# Fitting an antibody to a STAS domain

How can one binder cover exposed leucines and an isoleucine while also accommodating the lysines, aspartate and hydroxyl groups beside them? Hydrocarbon favors burial, whereas polar groups need water or a partner. This is the problem posed by a mostly helical site on a STAS domain-containing protein from Kiloniella. All structures and outcomes here are computed predictions, with nothing measured at the bench.

Target sequence: MAGEFTFTDHPIFRDMIDEAVKTGARSIQLDLQEVEYIDSAGLGMFLVANERSGEEGWKFSISNPREKVQKMFTLAKLETIVPIITD

Starting antibody Fv: VH: QVQLQQSGPRLVRPSQTLSLTCAISGDSVTRSFIGWSWIRQSPSRGLEWLGRTYYNKRWSNDYAVSVKSRITVNPDTSRNQFTLQLNSVTPEDTALYYCARYALLALPFDIWGQGTLVTVSS VL: QSALTQPASVSGSPGQSITISCTGTSSDDDGDMPISWYQQHPDKAPKVLLYEVSKRPSGVSSRFSGSKSGNTASLTISGLQAEDQADYHCSSITDSHENVFGGGTKLTVL

Co-folded model of the target and the binder:
Amino acid sequence: MAGEFTFTDHPIFRDMIDEAVKTGARSIQLDLQEVEYIDSAGLGMFLVANERSGEEGWKFSISNPREKVQKMFTLAKLETIVPIITD
Amino acid sequence: QVQLQQSGPRLVRPSQTLSLTCAISGDSVTRSFIGWSWIRQSPSRGLEWLGRTYYNKRWSNDYAVSVKSRITVNPDTSRNQFTLQLNSVTPEDTALYYCARYALLALPFDIWGQGTLVTVSS
Amino acid sequence: QSALTQPASVSGSPGQSITISCTGTSSDDDGDMPISWYQQHPDKAPKVLLYEVSKRPSGVSSRFSGSKSGNTASLTISGLQAEDQADYHCSSITDSHENVFGGGTKLTVL
């Protein structure tokens, strides 16, 4: 995904997760390499996805956050519960 | 509708422990990603955040450096409340104490208790 | 720690717009730290007005707006009303997860 990730992206994000789960994915990794900005609503969507992954038995992780996005993760303590991967 | 109701003694002697309780209605202390926080206010220091407890798979705390050696914030899941203990108080700890809900991902301090004025004096 | 500086007081007449500043010293680099604003009437707990610089919670009047330039955030109150007379506090969170508040600004409506 690219650009800014905000509350208005919620339906798109939910549909992506639903599609991956429908196809039997056991692991969903969200690549944020092209995302320049995220707000608290976007962070909340990732937390919901992570809780859902635990309830439904698949793994959720995030990869390649840019500096500003990573800083928001740190401030919200997101990395303590959602794996952040740099590959 | 979420409400925070504070209780505890209003007078504490120097060197004793200040203990306050914040009861939660309309929400759960175990709800993930919520920082159940204590903030105090005095004319000389204004609003001063003291610490929080929060649940993310396990209970954790963040404490202000200025009080880190003397403070404990604990949840009480059976009574749906959380507490403040501040040890070894001095008159400089005299303040109006608030509990507040800190939404880590949405709103910083969106629900506040009514406030408890605690005087530390002999 | 009071790393956020606010004017001690501001005043305005009904119908005017006023602005309250909140200036941080850079502790960790840039002006990307989230800023929130609280209104506090006498003998009442603070009430959140704005978060993430400019976002309003449901139920907060659009007369309250926020902006940020560099390390200075601003709260603007348009169409000033008598009920706006209160103390206003800015707040942020540090990289070490401490919440900090500004010293507060007393708004007097003339």

Numbering runs sequentially along each chain, not by an antibody scheme. Binder residues are marked VH or VL, and unmarked residues are the target's. Each step mutates the template, the best design so far, and is judged against it.

## Step 1

Q: What does VH p.Leu105Ile / VL p.Pro34Val / VL p.Glu52Asp do?

A: It ranks worse, and the template stays. In the template, VH Leu105 rests against Leu43 and Leu47, VL Pro34 grazes Leu75, and VL Glu52 hydrogen-bonds to Ser40. Shifting a branch or shortening an acid could disturb this fit, but the variant cannot be placed reliably, and no single mutation can be blamed.

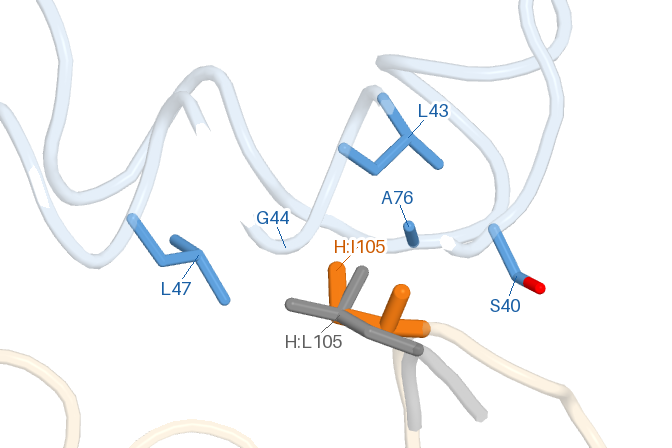
VH p.Leu105Ile near Ser40, Leu43 and Leu47, with the old side chain gray, the new one orange and target residues blue. In every panel, a dashed line is a polar contact in that particular model; the text counts only contacts that most of the models share.

## Step 2

Q: How does VL p.Val53Asn, in CDR-L2, fare?

A: Predicted binding is improved, and this becomes the template. Neither side chain holds a steady contact with the target, although VL Pro34 now meets Met72. An indirect adjustment of the loops is a possible explanation.

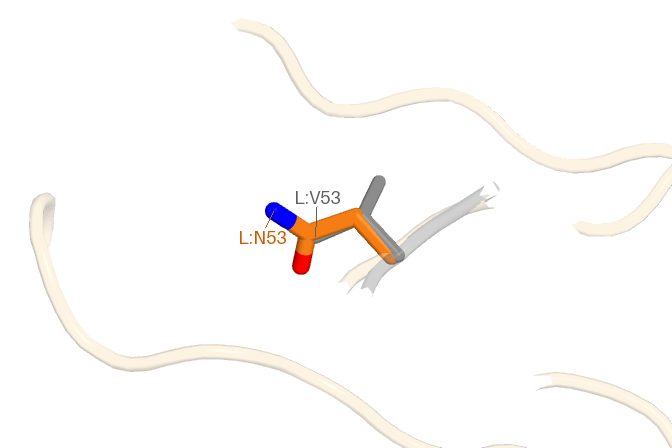
VL p.Val53Asn, with no target residue near enough to draw.

## Step 3

Q: What happens when VL p.Glu52Gln turns an acid into an amide?

A: The predicted effect is strongly negative, so VL Glu52 stays. This CDR-L2 glutamate hydrogen-bonds to both the backbone and side chain of Ser40, despite the like charge of Asp39 nearby. Glutamine would remove that repulsion, yet yields no dependable binding geometry. The carboxylate, with two oxygens that accept hydrogen bonds, may be worth more than the repulsion costs.

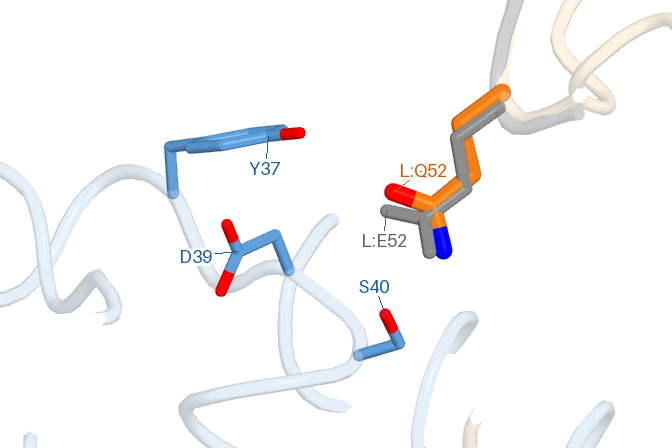
VL p.Glu52Gln, overlaid on the template's pose, beside Tyr37, Asp39 and Ser40.

## Step 4

Q: What follows from VH p.Phe33Ile / VH p.Lys57Leu / VH p.Leu104Val?

A: The variant ranks far worse and is dropped. In the template, VH Phe33 of CDR-H1 lies against Leu47, Lys77, Leu78 and Ile81. VH Lys57 meets Ile81, and VH Leu104 brushes Leu75 and Ala76. Losing the broad aromatic ring may leave a hydrophobic patch poorly covered, but the new contacts are uncertain and the mutations are not separated.

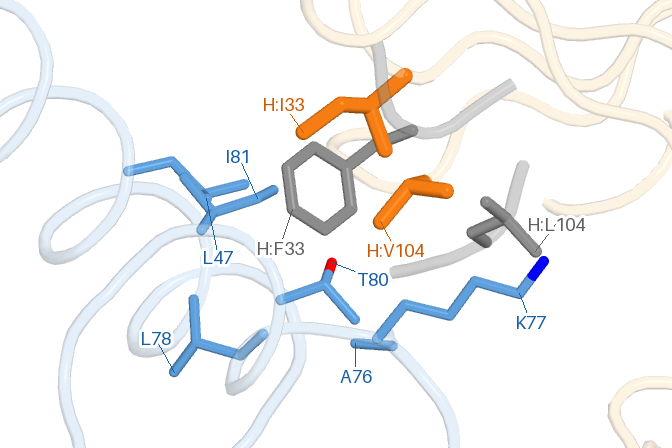
VH p.Phe33Ile / VH p.Leu104Val with Leu47, Ala76, Lys77, Leu78 and Ile81.

## Step 5

Q: Does VH p.Ala106Thr, in CDR-H3, change anything?

A: It is predicted to be about neutral, and the template is kept. Alanine only skims Ser40, while the larger threonine sits against it. Closer contact need not bring a net gain.

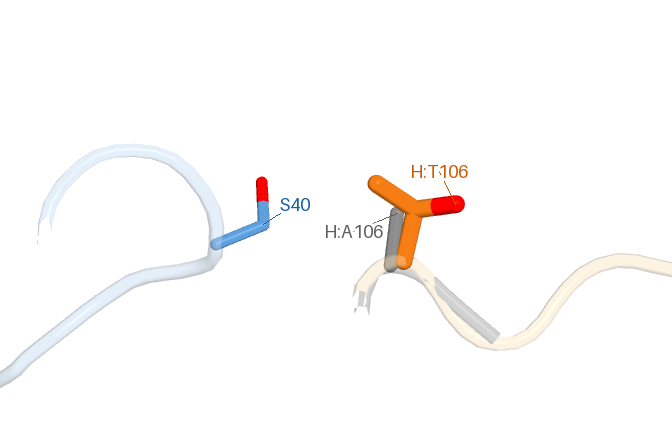
VH p.Ala106Thr next to Ser40.

## Step 6

Q: What is the effect of VH p.Lys57Phe, in CDR-H2?

A: The predicted effect is negative, so lysine remains. VH Lys57 leans on Ile81, whereas the phenylalanine variant has no trustworthy placement. A flexible chain with a water-loving tip may suit this spot better than a rigid ring.

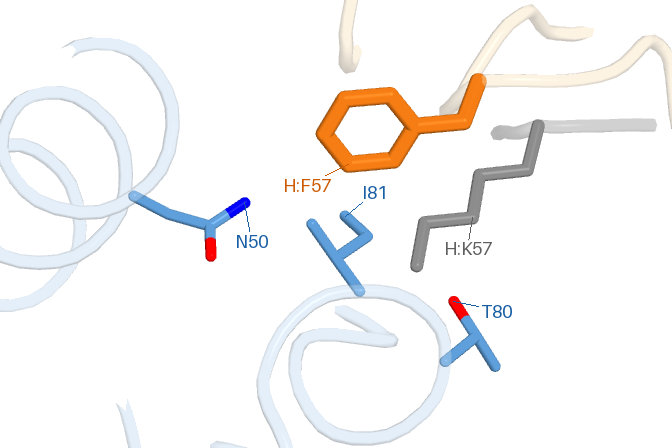
VH p.Lys57Phe near Asn50, Thr80 and Ile81.

## Step 7

Q: How does VH p.Leu105Pro, in CDR-H3, compare?

A: It is inferior by the score and is set aside. Leucine covers Leu43 and Leu47, and with proline the modelled complex becomes uncertain. Proline has less reach and restricts the backbone, either of which could spoil the fit against this helix.

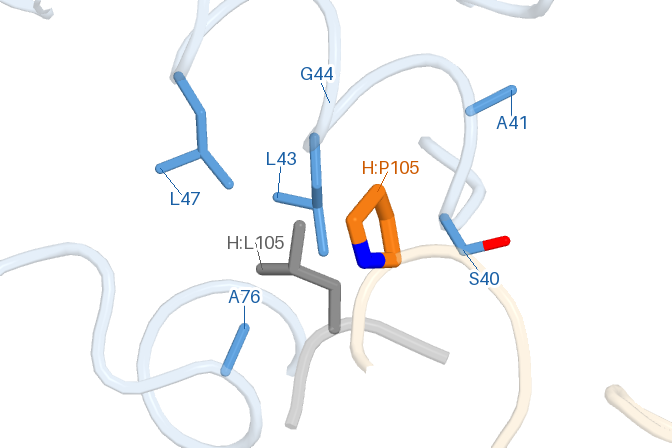
VH p.Leu105Pro facing Ser40, Leu43, Gly44 and Leu47.

## Step 8

Q: What does VL p.Asp95Gln / VL p.His97Gln do in CDR-L3?

A: Predicted binding is essentially unchanged, and the template stays. VL Gln95 loses the aspartate's faint contact with Lys71. VL His97 hydrogen-bonds to the Thr74 backbone and touches Thr74, Leu75 and Lys77, while VL Gln97 instead hydrogen-bonds to Lys77. Elsewhere, VH Tyr54 loses its hydrogen bond to Lys77, VL Met33 leaves Lys71, and VH Arg52 brings positive charge near Lys77. Gains and losses may cancel.

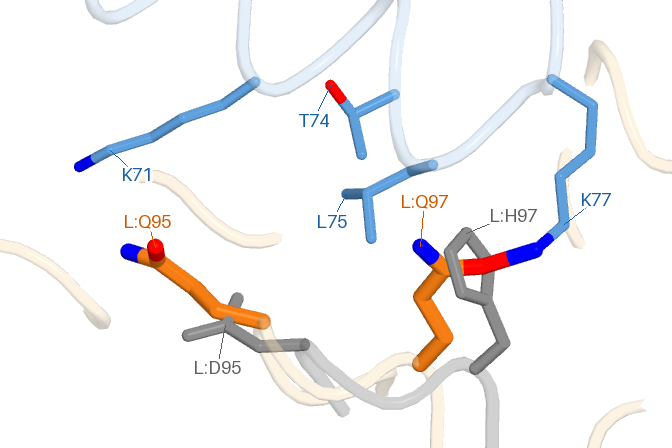
VL p.Asp95Gln / VL p.His97Gln with Lys71, Thr74, Leu75 and Lys77.

## Step 9

Q: What comes of VH p.Asn56Leu / VL p.Asp32Trp?

A: The pair is predicted to be beneficial and enters the template. In CDR-H2, VH Leu56 gives up the asparagine's hydrogen bond to Thr80, keeps contact with Ile81 and adds Lys77. In CDR-L1, VL Trp32 lies against Lys71, where the aspartate meets Lys68. VL Asp29 also escapes the like charge of Glu67. Both new side chains may exploit the hydrocarbon stems of lysines, though their shares of the gain are unknown.

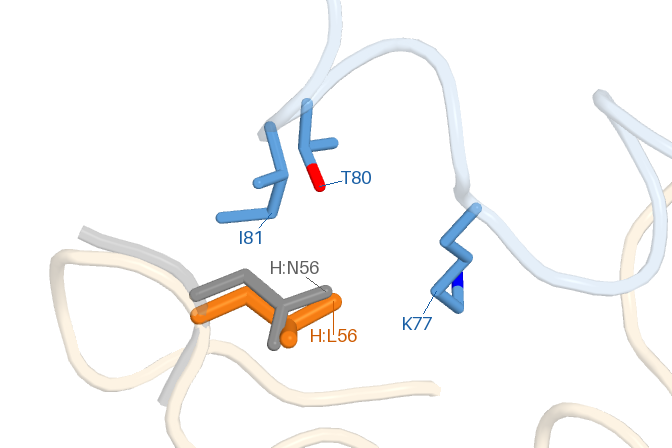
VH p.Asn56Leu beside Lys77, Thr80 and Ile81.

## Step 10

Q: How does VH p.Leu105Ile / VH p.Ala106His / VL p.Lys55Tyr perform?

A: Predicted binding is reduced, and none is kept. VH Ile105 still reaches Leu43 and Leu47 and adds Ser40, to which VH His106 now hydrogen-bonds. VL Tyr55 replaces the lysine's salt bridge to Asp39 with a hydrogen bond and close contact. The lost charge pair or crowding around Ser40 could outweigh the additions.

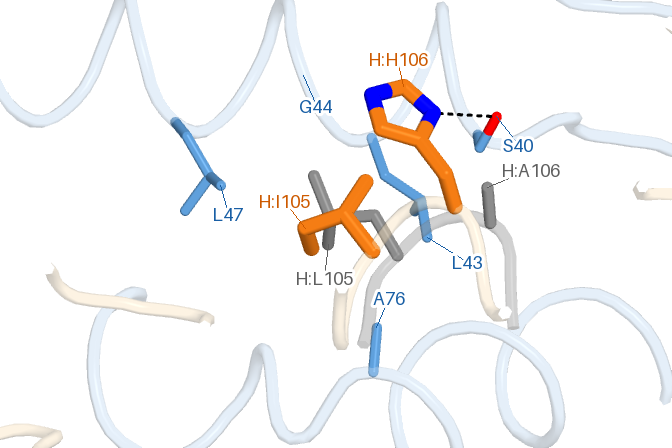
VH p.Leu105Ile / VH p.Ala106His near Ser40, Leu43 and Leu47.

## Step 11

Q: What does the hydroxyl added by VH p.Phe33Tyr do?

A: The predicted effect is roughly neutral, so phenylalanine stays. Tyrosine holds on to Leu47 and Ile81 but not Leu78, and VH Leu56 slips off Ile81. The shared aromatic ring probably preserves enough of the fit.

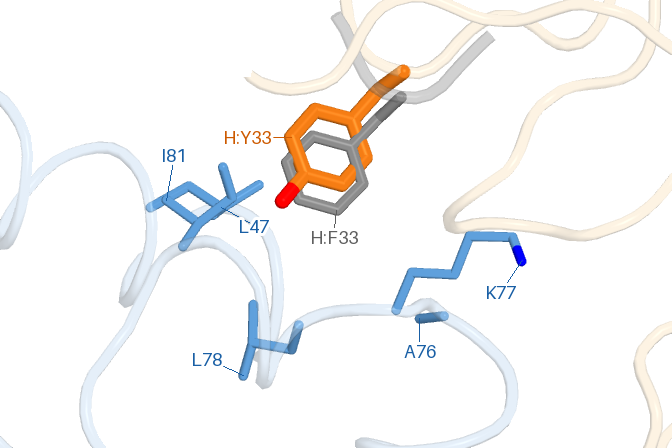
VH p.Phe33Tyr among Leu47, Lys77, Leu78 and Ile81.

## Step 12

Q: Where does VH p.Leu56Gln / VH p.Lys57Tyr / VL p.Trp32Asp rank?

A: It ranks worse, leaving the template as it is. VH Gln56 trades contact with Lys77 for a hydrogen bond to Thr80, and VH Tyr57 meets Ile81 as lysine does. VL Asp32 keeps touching Lys71 and forms a salt bridge with Lys68. These polar bonds compete with water and may not repay the lost hydrophobic cover, though the ring at VH position 57 could also cost something.

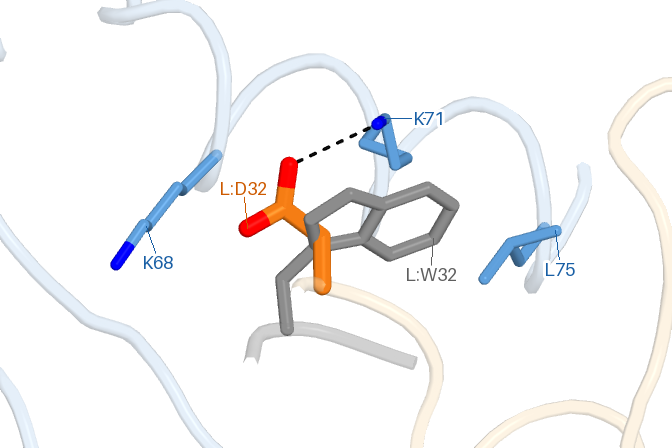
VL p.Trp32Asp with Lys68, Lys71 and Leu75.

## Step 13

Q: What results from VH p.Leu104Asn / VL p.Glu52Asp?

A: The pair is predicted to be strongly deleterious and is discarded. No reliable complex emerges. Aspartate may be too short to reproduce the hydrogen bonds from VL Glu52 to Ser40. Asparagine may also be unwelcome where VH Leu104 lightly contacts the nonpolar Leu75 and Ala76.

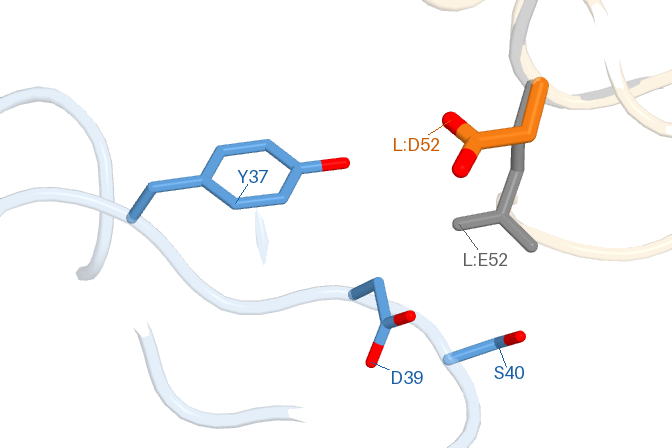
VL p.Glu52Asp, overlaid on the template's pose, near Tyr37, Asp39 and Ser40.

## Step 14

Q: What about VH p.Phe33Asp / VL p.Glu52Ser?

A: Predicted binding is greatly reduced, and the template stands. A charge replaces the ring that covers Leu47, Leu78 and Ile81, and a short serine replaces the glutamate bonded to Ser40. Either could be responsible, and the variant's position is too uncertain to reveal new contacts.

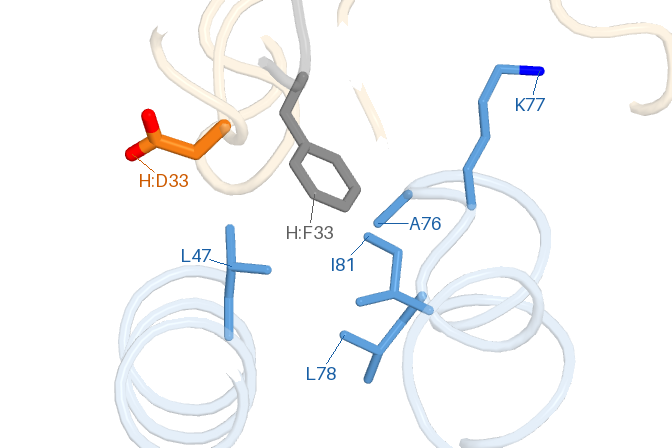
VH p.Phe33Asp beside Leu47, Leu78 and Ile81.

## Step 15

Q: How does VH p.Ala103Val / VL p.Gly31Glu / VL p.His97Gln fare?

A: It is superior by the score, and all three are carried forward. The first two positions make no lasting target contact before or after. VL Gln97 again exchanges the histidine's contacts for a hydrogen bond to Lys77. VH Leu104 settles against Lys77 and VL Asp29 forms a salt bridge with Lys71, but VH Arg52 nears the like-charged Lys77 and VH Leu105 leaves Leu43 and Leu47. Since VL Gln97 also appears in the neutral step 8, the gain may arise indirectly from its companions.

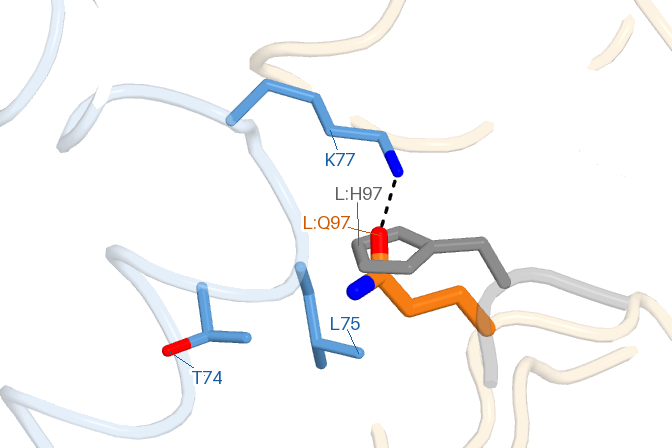
VL p.His97Gln near Thr74, Leu75 and Lys77.

## Step 16

Q: What does VH p.Pro108His do in CDR-H3?

A: The predicted effect is positive, and it joins the template. Neither residue steadily touches the target, yet VH Leu105 regains Leu43 and Leu47, and VH Leu56 reaches Thr80. Removing proline's constraint may let the loop seat itself better.

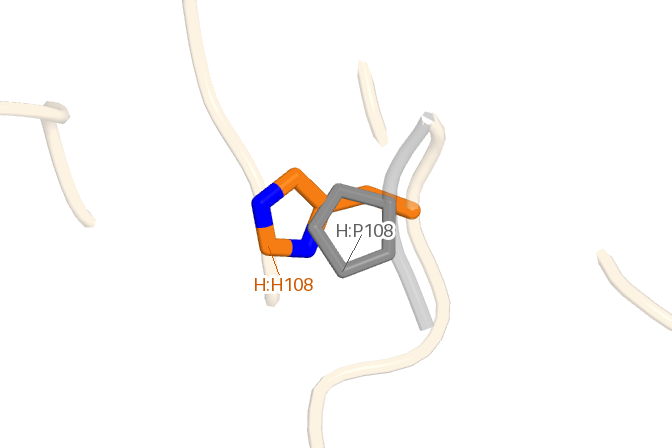
VH p.Pro108His, with no target residue within drawing range.

## Step 17

Q: What happens with VH p.Leu56Asn / VH p.His108Pro / VL p.Trp32Asp?

A: This return to three starting residues ranks worse and is not adopted. VH Asn56 hydrogen-bonds to Thr80 but leaves Lys77. VL Asp32 forms salt bridges with Lys68 and Lys71, replacing the tryptophan's cover of those residues and Glu67. VH Pro108 makes no steady contact. Elsewhere, VH Leu104 gains Ala76, VH Leu107 loses Met72 and Leu75, and VH Tyr54 loses its hydrogen bond to Lys77. Reduced hydrophobic contact may matter, and step 16 suggests that the proline contributes.

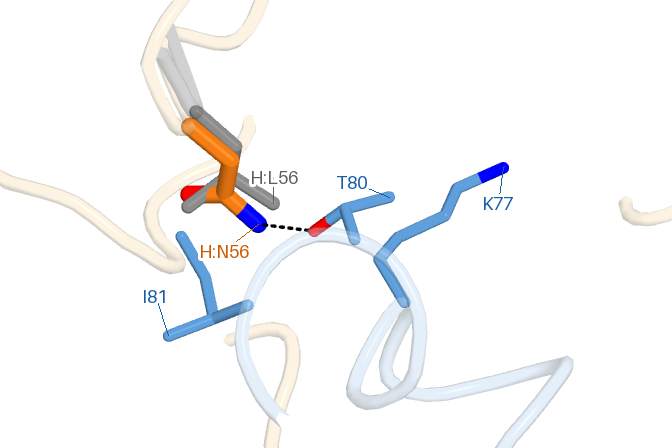
VH p.Leu56Asn with Lys77, Thr80 and Ile81.

## The overall best design

The template from step 16 ranks far better than the start, and its predicted interface is moderately confident. It carries VH p.Asn56Leu / VH p.Ala103Val / VH p.Pro108His / VL p.Gly31Glu / VL p.Asp32Trp / VL p.Val53Asn / VL p.His97Gln.

Final sequence: VH: QVQLQQSGPRLVRPSQTLSLTCAISGDSVTRSFIGWSWIRQSPSRGLEWLGRTYYLKRWSNDYAVSVKSRITVNPDTSRNQFTLQLNSVTPEDTALYYCARYVLLALHFDIWGQGTLVTVSS VL: QSALTQPASVSGSPGQSITISCTGTSSDDDEWMPISWYQQHPDKAPKVLLYENSKRPSGVSSRFSGSKSGNTASLTISGLQAEDQADYHCSSITDSQENVFGGGTKLTVL

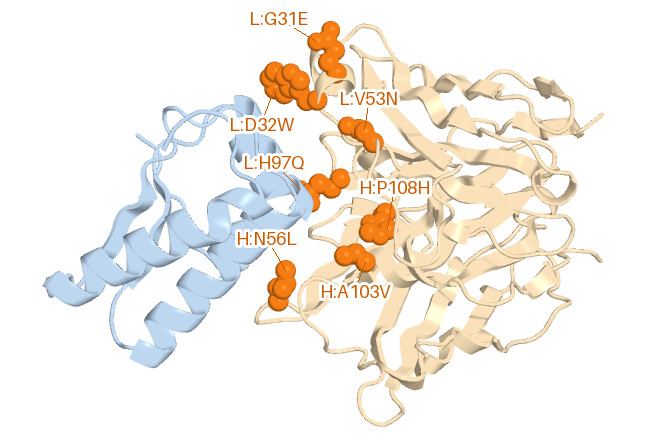
The whole final complex, with the target pale blue, the binder pale orange and side chains that differ from the start as orange spheres.

## What this target wants

The predictions favor hydrophobic cover for the helices: an aromatic ring at VH position 33 over Leu47 and Ile81, VH Leu105 on Leu43 and Leu47, and VH Leu107 on Met72 and Leu75. Taken together, VH Leu56 and VL Trp32 are preferred to the polar alternatives tried, even beside lysines.

Among polar contacts, VL Glu52 at Ser40 has the clearest support. The favored model also pairs VL Lys55 with Asp39, VL Asp29 and VL Asp95 with Lys71, and VH Asp62, VH Tyr54 and VL Gln97 with Lys77, though none of these is tested alone. VL Asn53 and VH His108 help without steady contact, perhaps by shaping loops.

The predictions argue against neutralizing VL Glu52, placing proline at VH position 105 or 108, or putting phenylalanine at VH position 57. On the weaker evidence of combined mutations, they also discourage shortening VL Glu52 or removing the ring at VH position 33.